The target is a bacterial HNH endonuclease, possibly a single domain of it: MEAALQRRVWRRADGRCEYCHLPQAGSQAAFEIDHIVARHHHGRTVPGNLALSCAVCNGYKGPNLTGRDPRSGKITPLFHPRRHKWSYHFRYEGGTRIGRTVIGRTTVGVLRINHP

The starting antibody Fv, numbered sequentially along each chain, is: VH: EVQLVQSGAEVKKPGASVKVSCKASGYTIQYDFSYWVRQAPGQGLEWIGEIFPVLNSINFNEKFKSRATLTVDTSTSTAYLELSSLRSEDTAVYYCARTDAKSYWGQGTLVTVSS VL: DIQMTQSPSSLSASVGDRVTITCKASQNVDDDVAWFQQKPGKAPKGLIYSATTLQSGVPSRFSGSGSGTDFTLTISSLQPEDFATYYCQQQLSVPETFGQGTKVEIK

In silico complex, binder last:
């Protein structure tokens, strides 16, 4: 991955995980650049398919693009950092991230965003 | 708490060099951009350059590239800007800043260049 | 280098007014635009990043809009503490250029 593209992804993320909004400053390890659509699913290495991710979100997301909404049981797309607005799908309650929509709830569940 | 504390004001003659320090506390400096901005009296903000240890990268505004040096000492959590061949138009307040969810800035360092 | 042109350079307004400040990029910067507030003798304070996202702790009367080349900062109901100078900045590519600033003064 070209240095300019890596810089763009890191700088655009403004110091946080783009899935759960965990600050990089609160972590002992560097976050990782995630392909939103995994490469083995033919995801391209372009700004529109890249996000900065903490290790937890990256690990639990894996190659998944969907999950099951815990409330309705419906198969639902995961939050997409390039296409969706975080504040539309999530809110804070203290330090807890609450899913506001089917996408938000599904993403919190699949990525285990609130697990210790 | 994240804090950026800069070194004190400096008075320099044309042709000299200045080295401004920016000590970070409350976070790990090696995982973030350290960037420098200056503001001449009565003027707007001017981006000087950045250092990002994760990528081993340093980038400059072309205006400063031949005269500026950026370093980070991770053992002391301190970033440095050195600007050489000073001119009167380099008189400004120099800020260090870093990226974060809240965008942290140092208090500023006044550098006065006068003959 | 990407040029950021703010308009207006200054404005006079009263408490309670709706204030709109615009910023135009010389080329596409996607949504990689931030807005800052600066009071005299102080370091800048971040208000908005990614064109539309409010920084934590910033009052909801501040909002940002736009993408590509045209961006707007809006203060829906100006308060006494909002009299300051405002800057946009593109964060897409180095150098991360600032607009020239917009001074908001009391009428």
């Amino acid at each position: 991955m070209e240095a300019a593209l890596q810089r763009r992804v890191w700088r655009r993320a403004d110091g946080r995980c783009e899935y759960c909004h965990l600050p990089q400053a609160g972590s002992q390890a560097a976050f990782e650049i995630d392909h939103i659509v995994a490469r083995h699913h033919h995801g391209r290495t372009v700004p529109g398919n890249l996000a900065l991710s903490c290790a937890v979100c990256n690990g639990y997301k894996g190659p998944n693009l969907t999950g099951r909404d815990p409330r309705s049981g419906k198969i639902t797309p995961l939050f997409h950092p390039r296409r969706h607005k975080w504040s539309y799908h999530f809110r804070y309650e203290g330090g807890t991230r609450i899913g506001r929509t089917v996408i938000g709830r599904t993403t919190v569940g699949v990525l285990r965003i609130n697990h210790p | 708490e994240v804090q950026l504390v800069q070194s004190g004001a400096e008075v320099k003659k044309p042709g000299a060099s200045v080295k401004v320090s920016c000590k970070a506390s409350g976070y790990t400096i090696q995982y973030d951009f350290s960037y420098w901005v200056r503001q001449a009296p009565g003027q707007g903000l001017e981006w000087i350059g950045e250092i990002f240890p994760v990528l081993n990268s340093i980038n400059f505004n072309e205006k400063f590239k031949s005269r500026a040096t950026l370093t980070v000492d991770t053992s002391t959590s301190t970033a440095y800007l050195e600007l050489s061949s000073l001119r009167s138009e380099d008189t400004a307040v120099y800020y260090c800043a870093r990226t974060d969810a809240k965008s942290y800035w140092g208090q500023g360092t006044l550098v006065t260049v006068s003959s | 280098d990407i040029q950021m042109t703010q308009s207006p350079s200054s404005l006079s307004a009263s408490v309670g007014d709706r204030v709109t400040i615009t910023c135009k990029a010389s080329q596409n910067v996607d949504d990689d635009v931030a807005w800052f507030q600066q009071k005299p003798g102080k370091a800048p304070k971040g208000l908005i990043y990614s064109a539309t996202t409010l920084q934590s702790g910033v009052p909801s009367r501040f909002s940002g809009s736009g993408s590509g080349t045209d961006f707007t900062l809006t203060i829906s109901s100006l308060q006494p503490e909002d009299f300051a100078t405002y800057y946009c900045q593109q964060q897409l590519s180095v150098p991360e250029t600032f607009g020239q600033g917009t001074k908001v003064e009391i009428k």

Nothing here was tested in an assay; all structures and effects on binding are a model's predictions.

Q: Round 1 tries VH N59D + VL S93G. Both original residues only graze target R7. What happens?

A: The pair is expected to hurt badly, and the model cannot place the variant reliably. Such faint contacts do not explain the drop, and neither replacement can be singled out. The starting design remains the current lead.

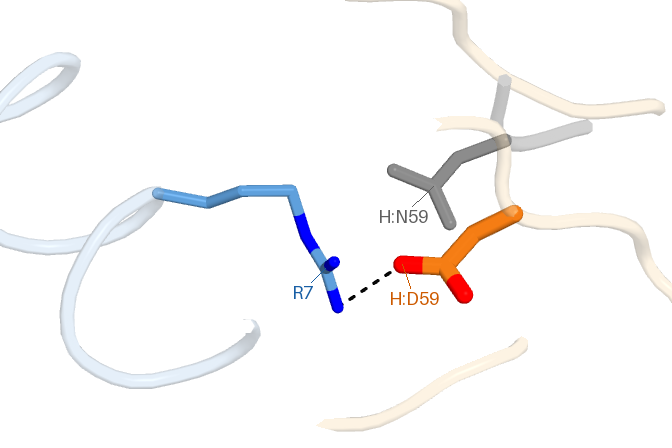
VH N59D near target R7, with the old side chain gray, the new one orange and target residues blue. The close-ups each come from a single predicted structure, whose polar contacts are dashed; the description keeps to bonds found in a majority of the models.

Q: VH E50 forms a salt bridge with target R7, while VL D32 brushes target R8 and R12. How does VH E50D + VL D32S fare?

A: It performs about level with the current lead in silico and is not kept. VH D50 holds the bridge, suggesting that a shorter acid can serve, while VL S32 makes no lasting contact. Elsewhere, VH L55 gains target W10 and VH D100 engages target A25, but VL V94 loses target R7.

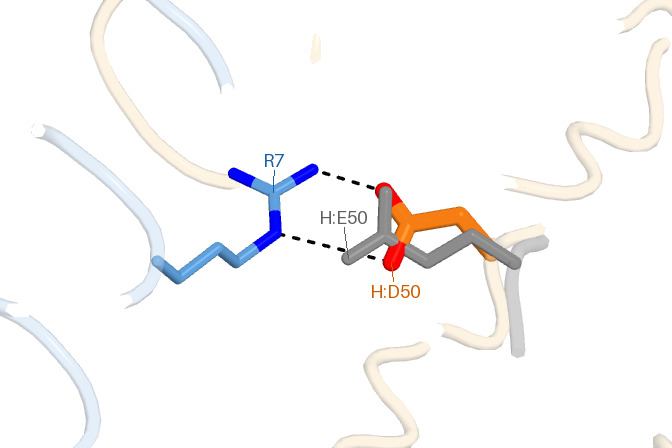
VH E50D beside target R7.

Q: VH F52 rests against target W10. What does VH F52A do?

A: By the model, the variant is far less likely to bind, and no dependable pose emerges. Alanine probably leaves too little hydrophobic surface to cover the tryptophan ring.

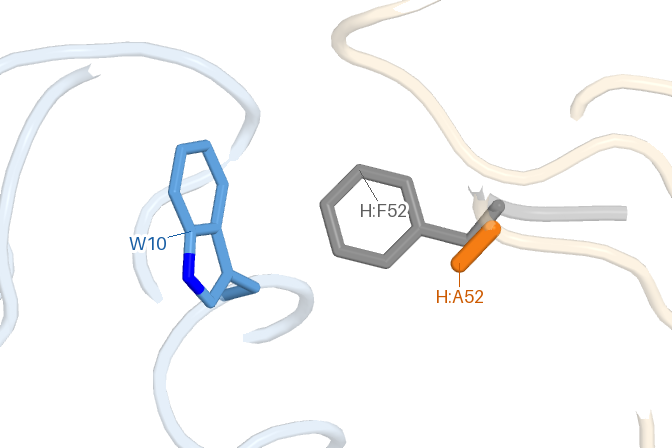
VH F52A beside target W10.

Q: VL Q91 lies against target R11. What comes of VL Q91L?

A: It underperforms severely in silico, leaving the complex uncertain. Leucine is similar in size but cannot hydrogen-bond through its side chain, which may suit the surroundings of a charged arginine poorly.

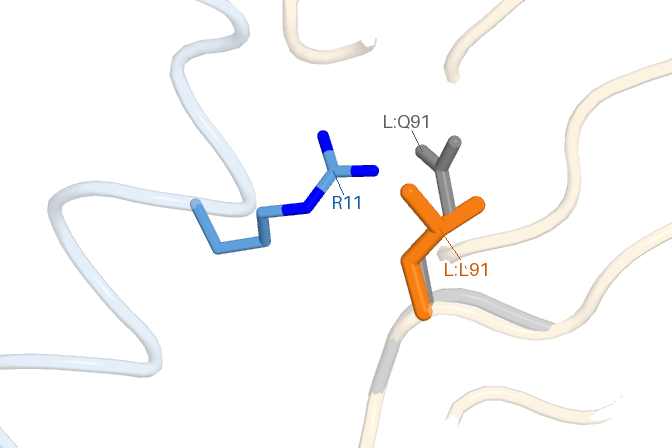
VL Q91L beside target R11.

Q: VH Y31 contacts target Q24 and A30 and hydrogen-bonds to the target's Q28 backbone. VH F33 sits against target R7, W10 and R11. What about VH Y31L + VH F33W?

A: This round is expected to hurt greatly, and it yields no credible pose. Losing the ring and hydroxyl at VH 31 could be responsible, as could crowding the target's helix with a larger ring at VH 33.

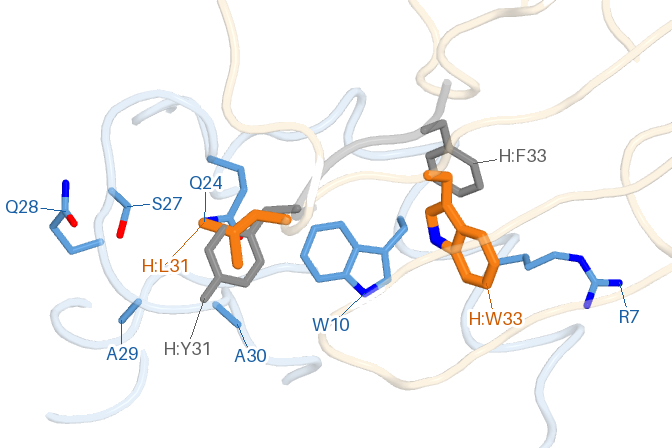
VH Y31L + VH F33W with target residues including R7, W10, Q24, Q28 and A30.

Q: The next round is VH F33Y + VL V94E. Both old side chains lie against target R7, and VH F33 also meets target W10 and R11. What is the result?

A: Binding becomes much less likely, by the model, which settles on no clear arrangement. An acid near arginine looks attractive, but both replacements put polar groups into hydrophobic contacts, and either might be the cause.

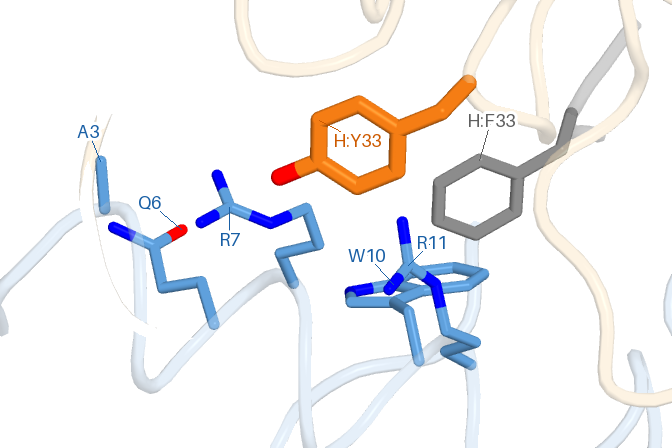
VH F33Y with target A3, Q6, R7, W10 and R11.

Q: VH D100 skims target D14, G15, P23 and A25, and VH A101 shares a backbone hydrogen bond with target D14. How does VH D100E + VH A101G do?

A: It falls far below the current lead in silico, with no trustworthy pose. The longer acid might be repelled by target D14, or glycine might loosen CDR-H3; this round cannot separate the two.

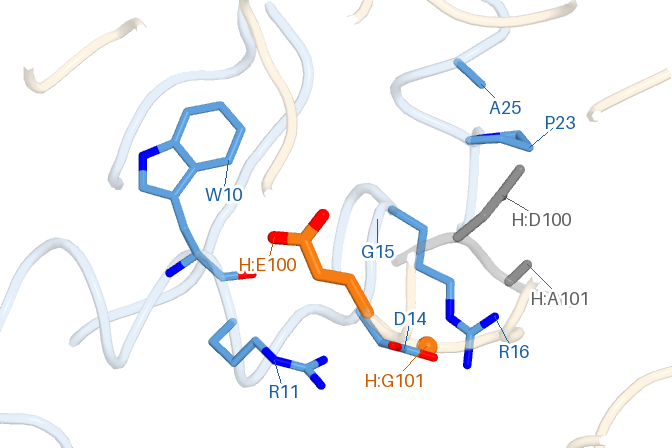
VH D100E + VH A101G with target residues including R11, D14, G15, P23 and A25.

Q: VH N59 has only marginal contact with target R7. What does VH N59K bring?

A: A large predicted loss follows, and the binder's placement is unresolved. Lysine could repel target R7, but the aspartate variant in round 1 also does poorly, albeit with a second replacement. The contacts offer no common explanation.

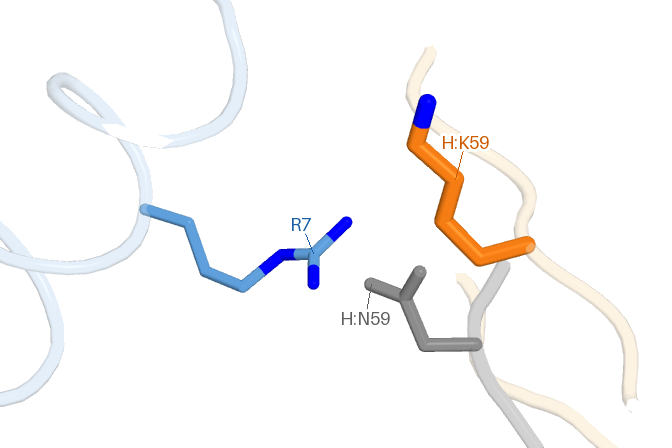
VH N59K near target R7.

Q: VH L55 leans on target Q6 and R7, and VL S93 just reaches target R7. How does VH L55M + VL S93T turn out?

A: Though conservative, the pair is expected to hurt considerably, and the model finds no convincing complex. Side-chain shape may matter at either position, but the cause is unclear.

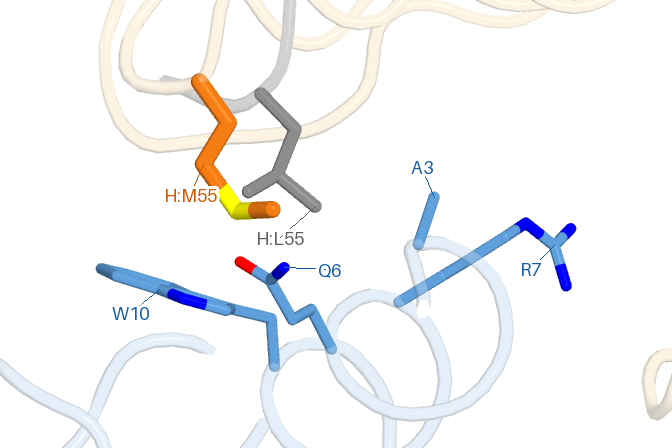
VH L55M with target A3, Q6, R7 and W10.

Q: VH R98 has no persistent target contact, and VL L92 rests on target R8. What follows from VH R98F + VL L92I?

A: Predicted binding is essentially unchanged, so the pair is left behind. VH F98 also stays clear of the target, and VL I92 preserves the contact with target R8, apparently as well as leucine does.

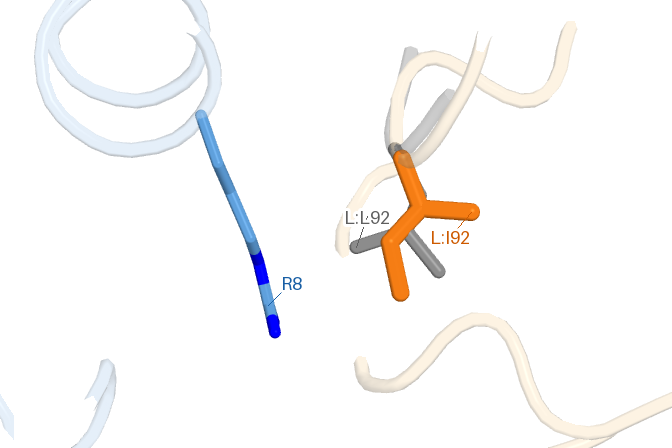
VL L92I beside target R8.

Q: VH F33 nestles among target R7, W10 and R11. What does VH F33Y do alone?

A: It underperforms by a wide margin in silico, without a reliable pose. A single added hydroxyl is enough, suggesting a snug site with no spare room. Round 6 therefore says little about VL V94E.

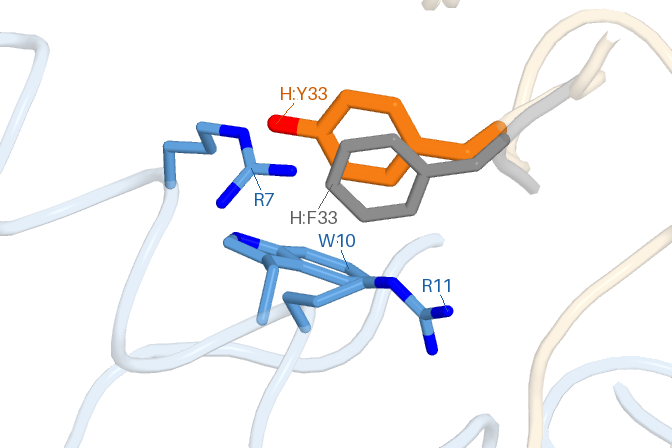
VH F33Y with target R7, W10 and R11.

Q: VL L92 and VL V94 lie against target R8 and R7, respectively. What is the effect of VL L92D + VL V94P?

A: The variant is about as likely to bind as the current lead, by the model, and is not adopted. VL D92 forms a salt bridge with target R8, and VL P94 still meets target R7. Hydrogen bonds to target R11 appear from VL Q91 and the VH T99 backbone, while VH A101 loses its bond to target D14. Gains and losses may cancel.

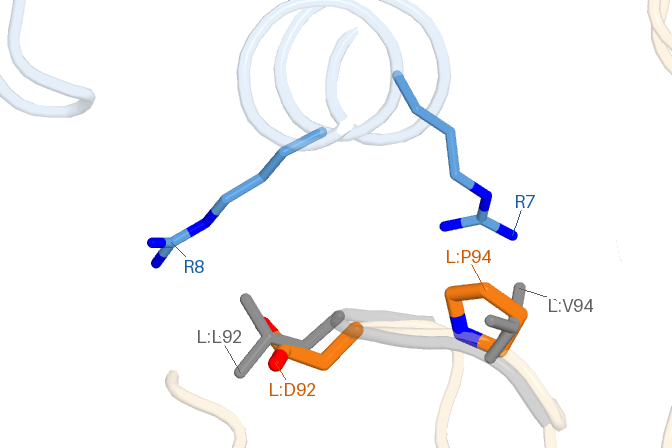
VL L92D + VL V94P with target R7 and R8.

Q: VH D32 makes no regular target contact, while VH V54 touches target W10. What happens with VH D32Y + VH V54F?

A: The pair is expected to help and becomes the current lead. The pose shifts: VH Y32 lies against target D14 and G15, and VH F54 spans target W10 and A30. VH L55 moves from target Q6 and R7 to W10, VH Y31 trades target A30 for A25, and VH R98 forms a salt bridge with target D14. The rings probably cover surface that the smaller residues miss, though neither can be credited alone.

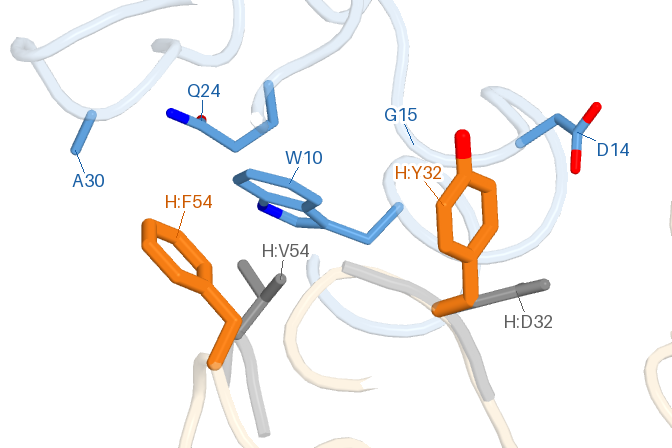
VH V54F + VH D32Y with target W10, D14, G15, Q24 and A30.

Q: VH F33 contacts target R7, W10 and R11, and VL V94 contacts target R7. How does VH F33W + VL V94A fare on the current lead?

A: By the model, it is much less likely to bind, and its position on the target is uncertain. Alanine may contribute, but every variant with a larger ring at VH 33 does badly, consistent with a tight fit around phenylalanine.

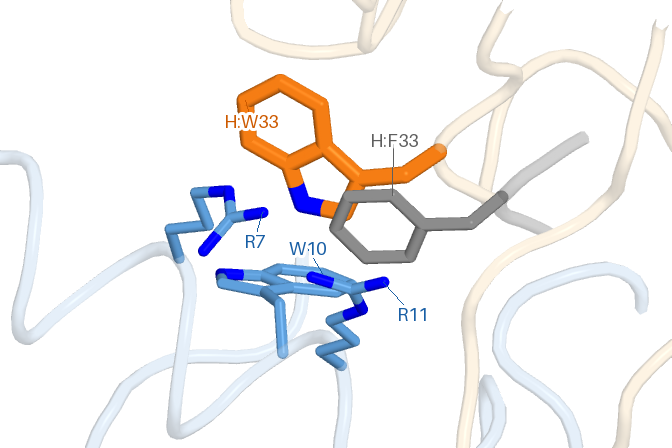
VH F33W with target R7, W10 and R11.

Q: VH Y31 now rests on target Q24 and A25, and VH A101 grazes target D14. What comes of VH Y31F + VH A101N?

A: The pair is expected to make little difference and is not carried forward. VH F31 keeps the same contacts, so the hydroxyl seems dispensable in this pose. VH N101 makes a backbone hydrogen bond to target D14, with no evident net benefit.

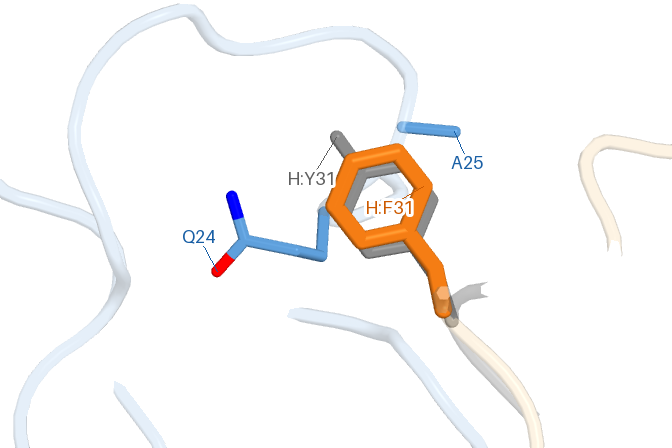
VH Y31F with target Q24 and A25.

Q: In the current lead, VH D100 presses against target D14, another acid. What does VH D100N do?

A: It outperforms the current lead in silico and takes its place. VH N100 stays against target D14 and adds a hydrogen bond to the target's R11 backbone, while VL D30 settles against target R8. The neutral amide likely removes repulsion and supplies a hydrogen-bond donor without changing size much.

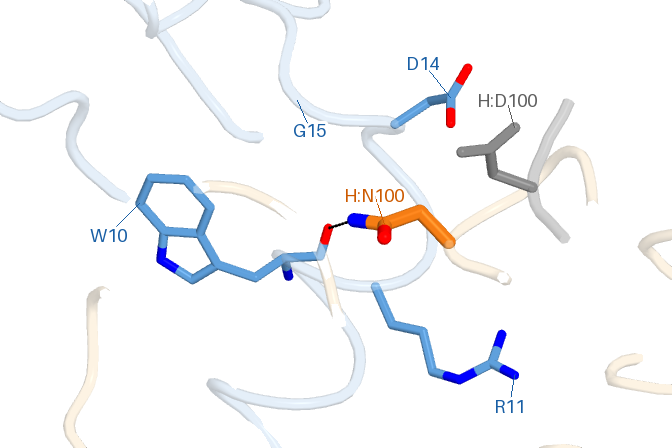
VH D100N with target W10, R11, D14 and G15.

Q: VH F52 lies on target W10, and VH A101 now sits against target D14. What is the result of VH F52L + VH A101R?

A: The variant is more likely to bind, by the model, and both replacements are kept. VH R101 forms a salt bridge with target D14 and lies along target R16 despite their like charges. VH L52 only brushes target W10, and the VL L92 backbone gains a hydrogen bond to target R7. The bridge is a plausible source of the gain, but it is not tested separately. Leucine may be tolerated where alanine was not because it keeps more bulk, or because VH F54 now helps cover the tryptophan.

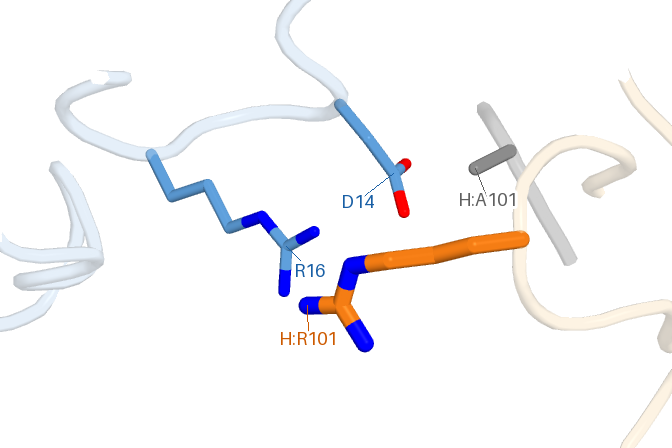
VH A101R with target D14 and R16.

The best design overall carries VH D32Y + F52L + V54F + D100N + A101R. It far outperforms the start in silico, and its interface is modelled with confidence.

Its sequence is: VH: EVQLVQSGAEVKKPGASVKVSCKASGYTIQYYFSYWVRQAPGQGLEWIGEILPFLNSINFNEKFKSRATLTVDTSTSTAYLELSSLRSEDTAVYYCARTNRKSYWGQGTLVTVSS VL: DIQMTQSPSSLSASVGDRVTITCKASQNVDDDVAWFQQKPGKAPKGLIYSATTLQSGVPSRFSGSGSGTDFTLTISSLQPEDFATYYCQQQLSVPETFGQGTKVEIK

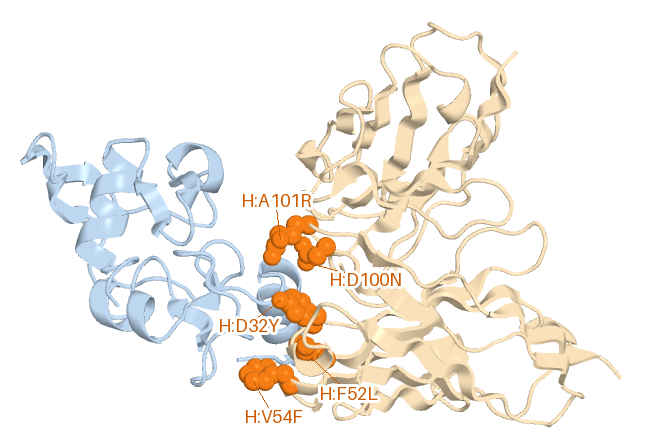
The final complex, with the target pale blue, the binder pale orange and side chains that differ from the start as orange spheres.

For this target, the predictions favor a close-fitting phenylalanine at VH 33 against the helical residues R7, W10 and R11, with acids nearby. VH E50 pairs with target R7, VL E96 with target R7 and R11, and VL D30 and D32 with target R8. Polar VL Q91 and VH Y35 also meet target R11. Hydrophobic side chains at VH 54 and 55 cover target W10, while rings at VH 31, 32 and 54 reach the target's loops. Beside target D14, the model prefers a neutral amide at VH 100, and the best design places arginine at VH 101.

The predictions argue against enlarging VH F33, cutting VH 52 down to alanine, or putting leucine at VL 91, lysine at VH 59 or an acid against target D14. Even lightly contacting positions deserve caution, since every variant changing VH N59 or VL S93 is expected to hurt.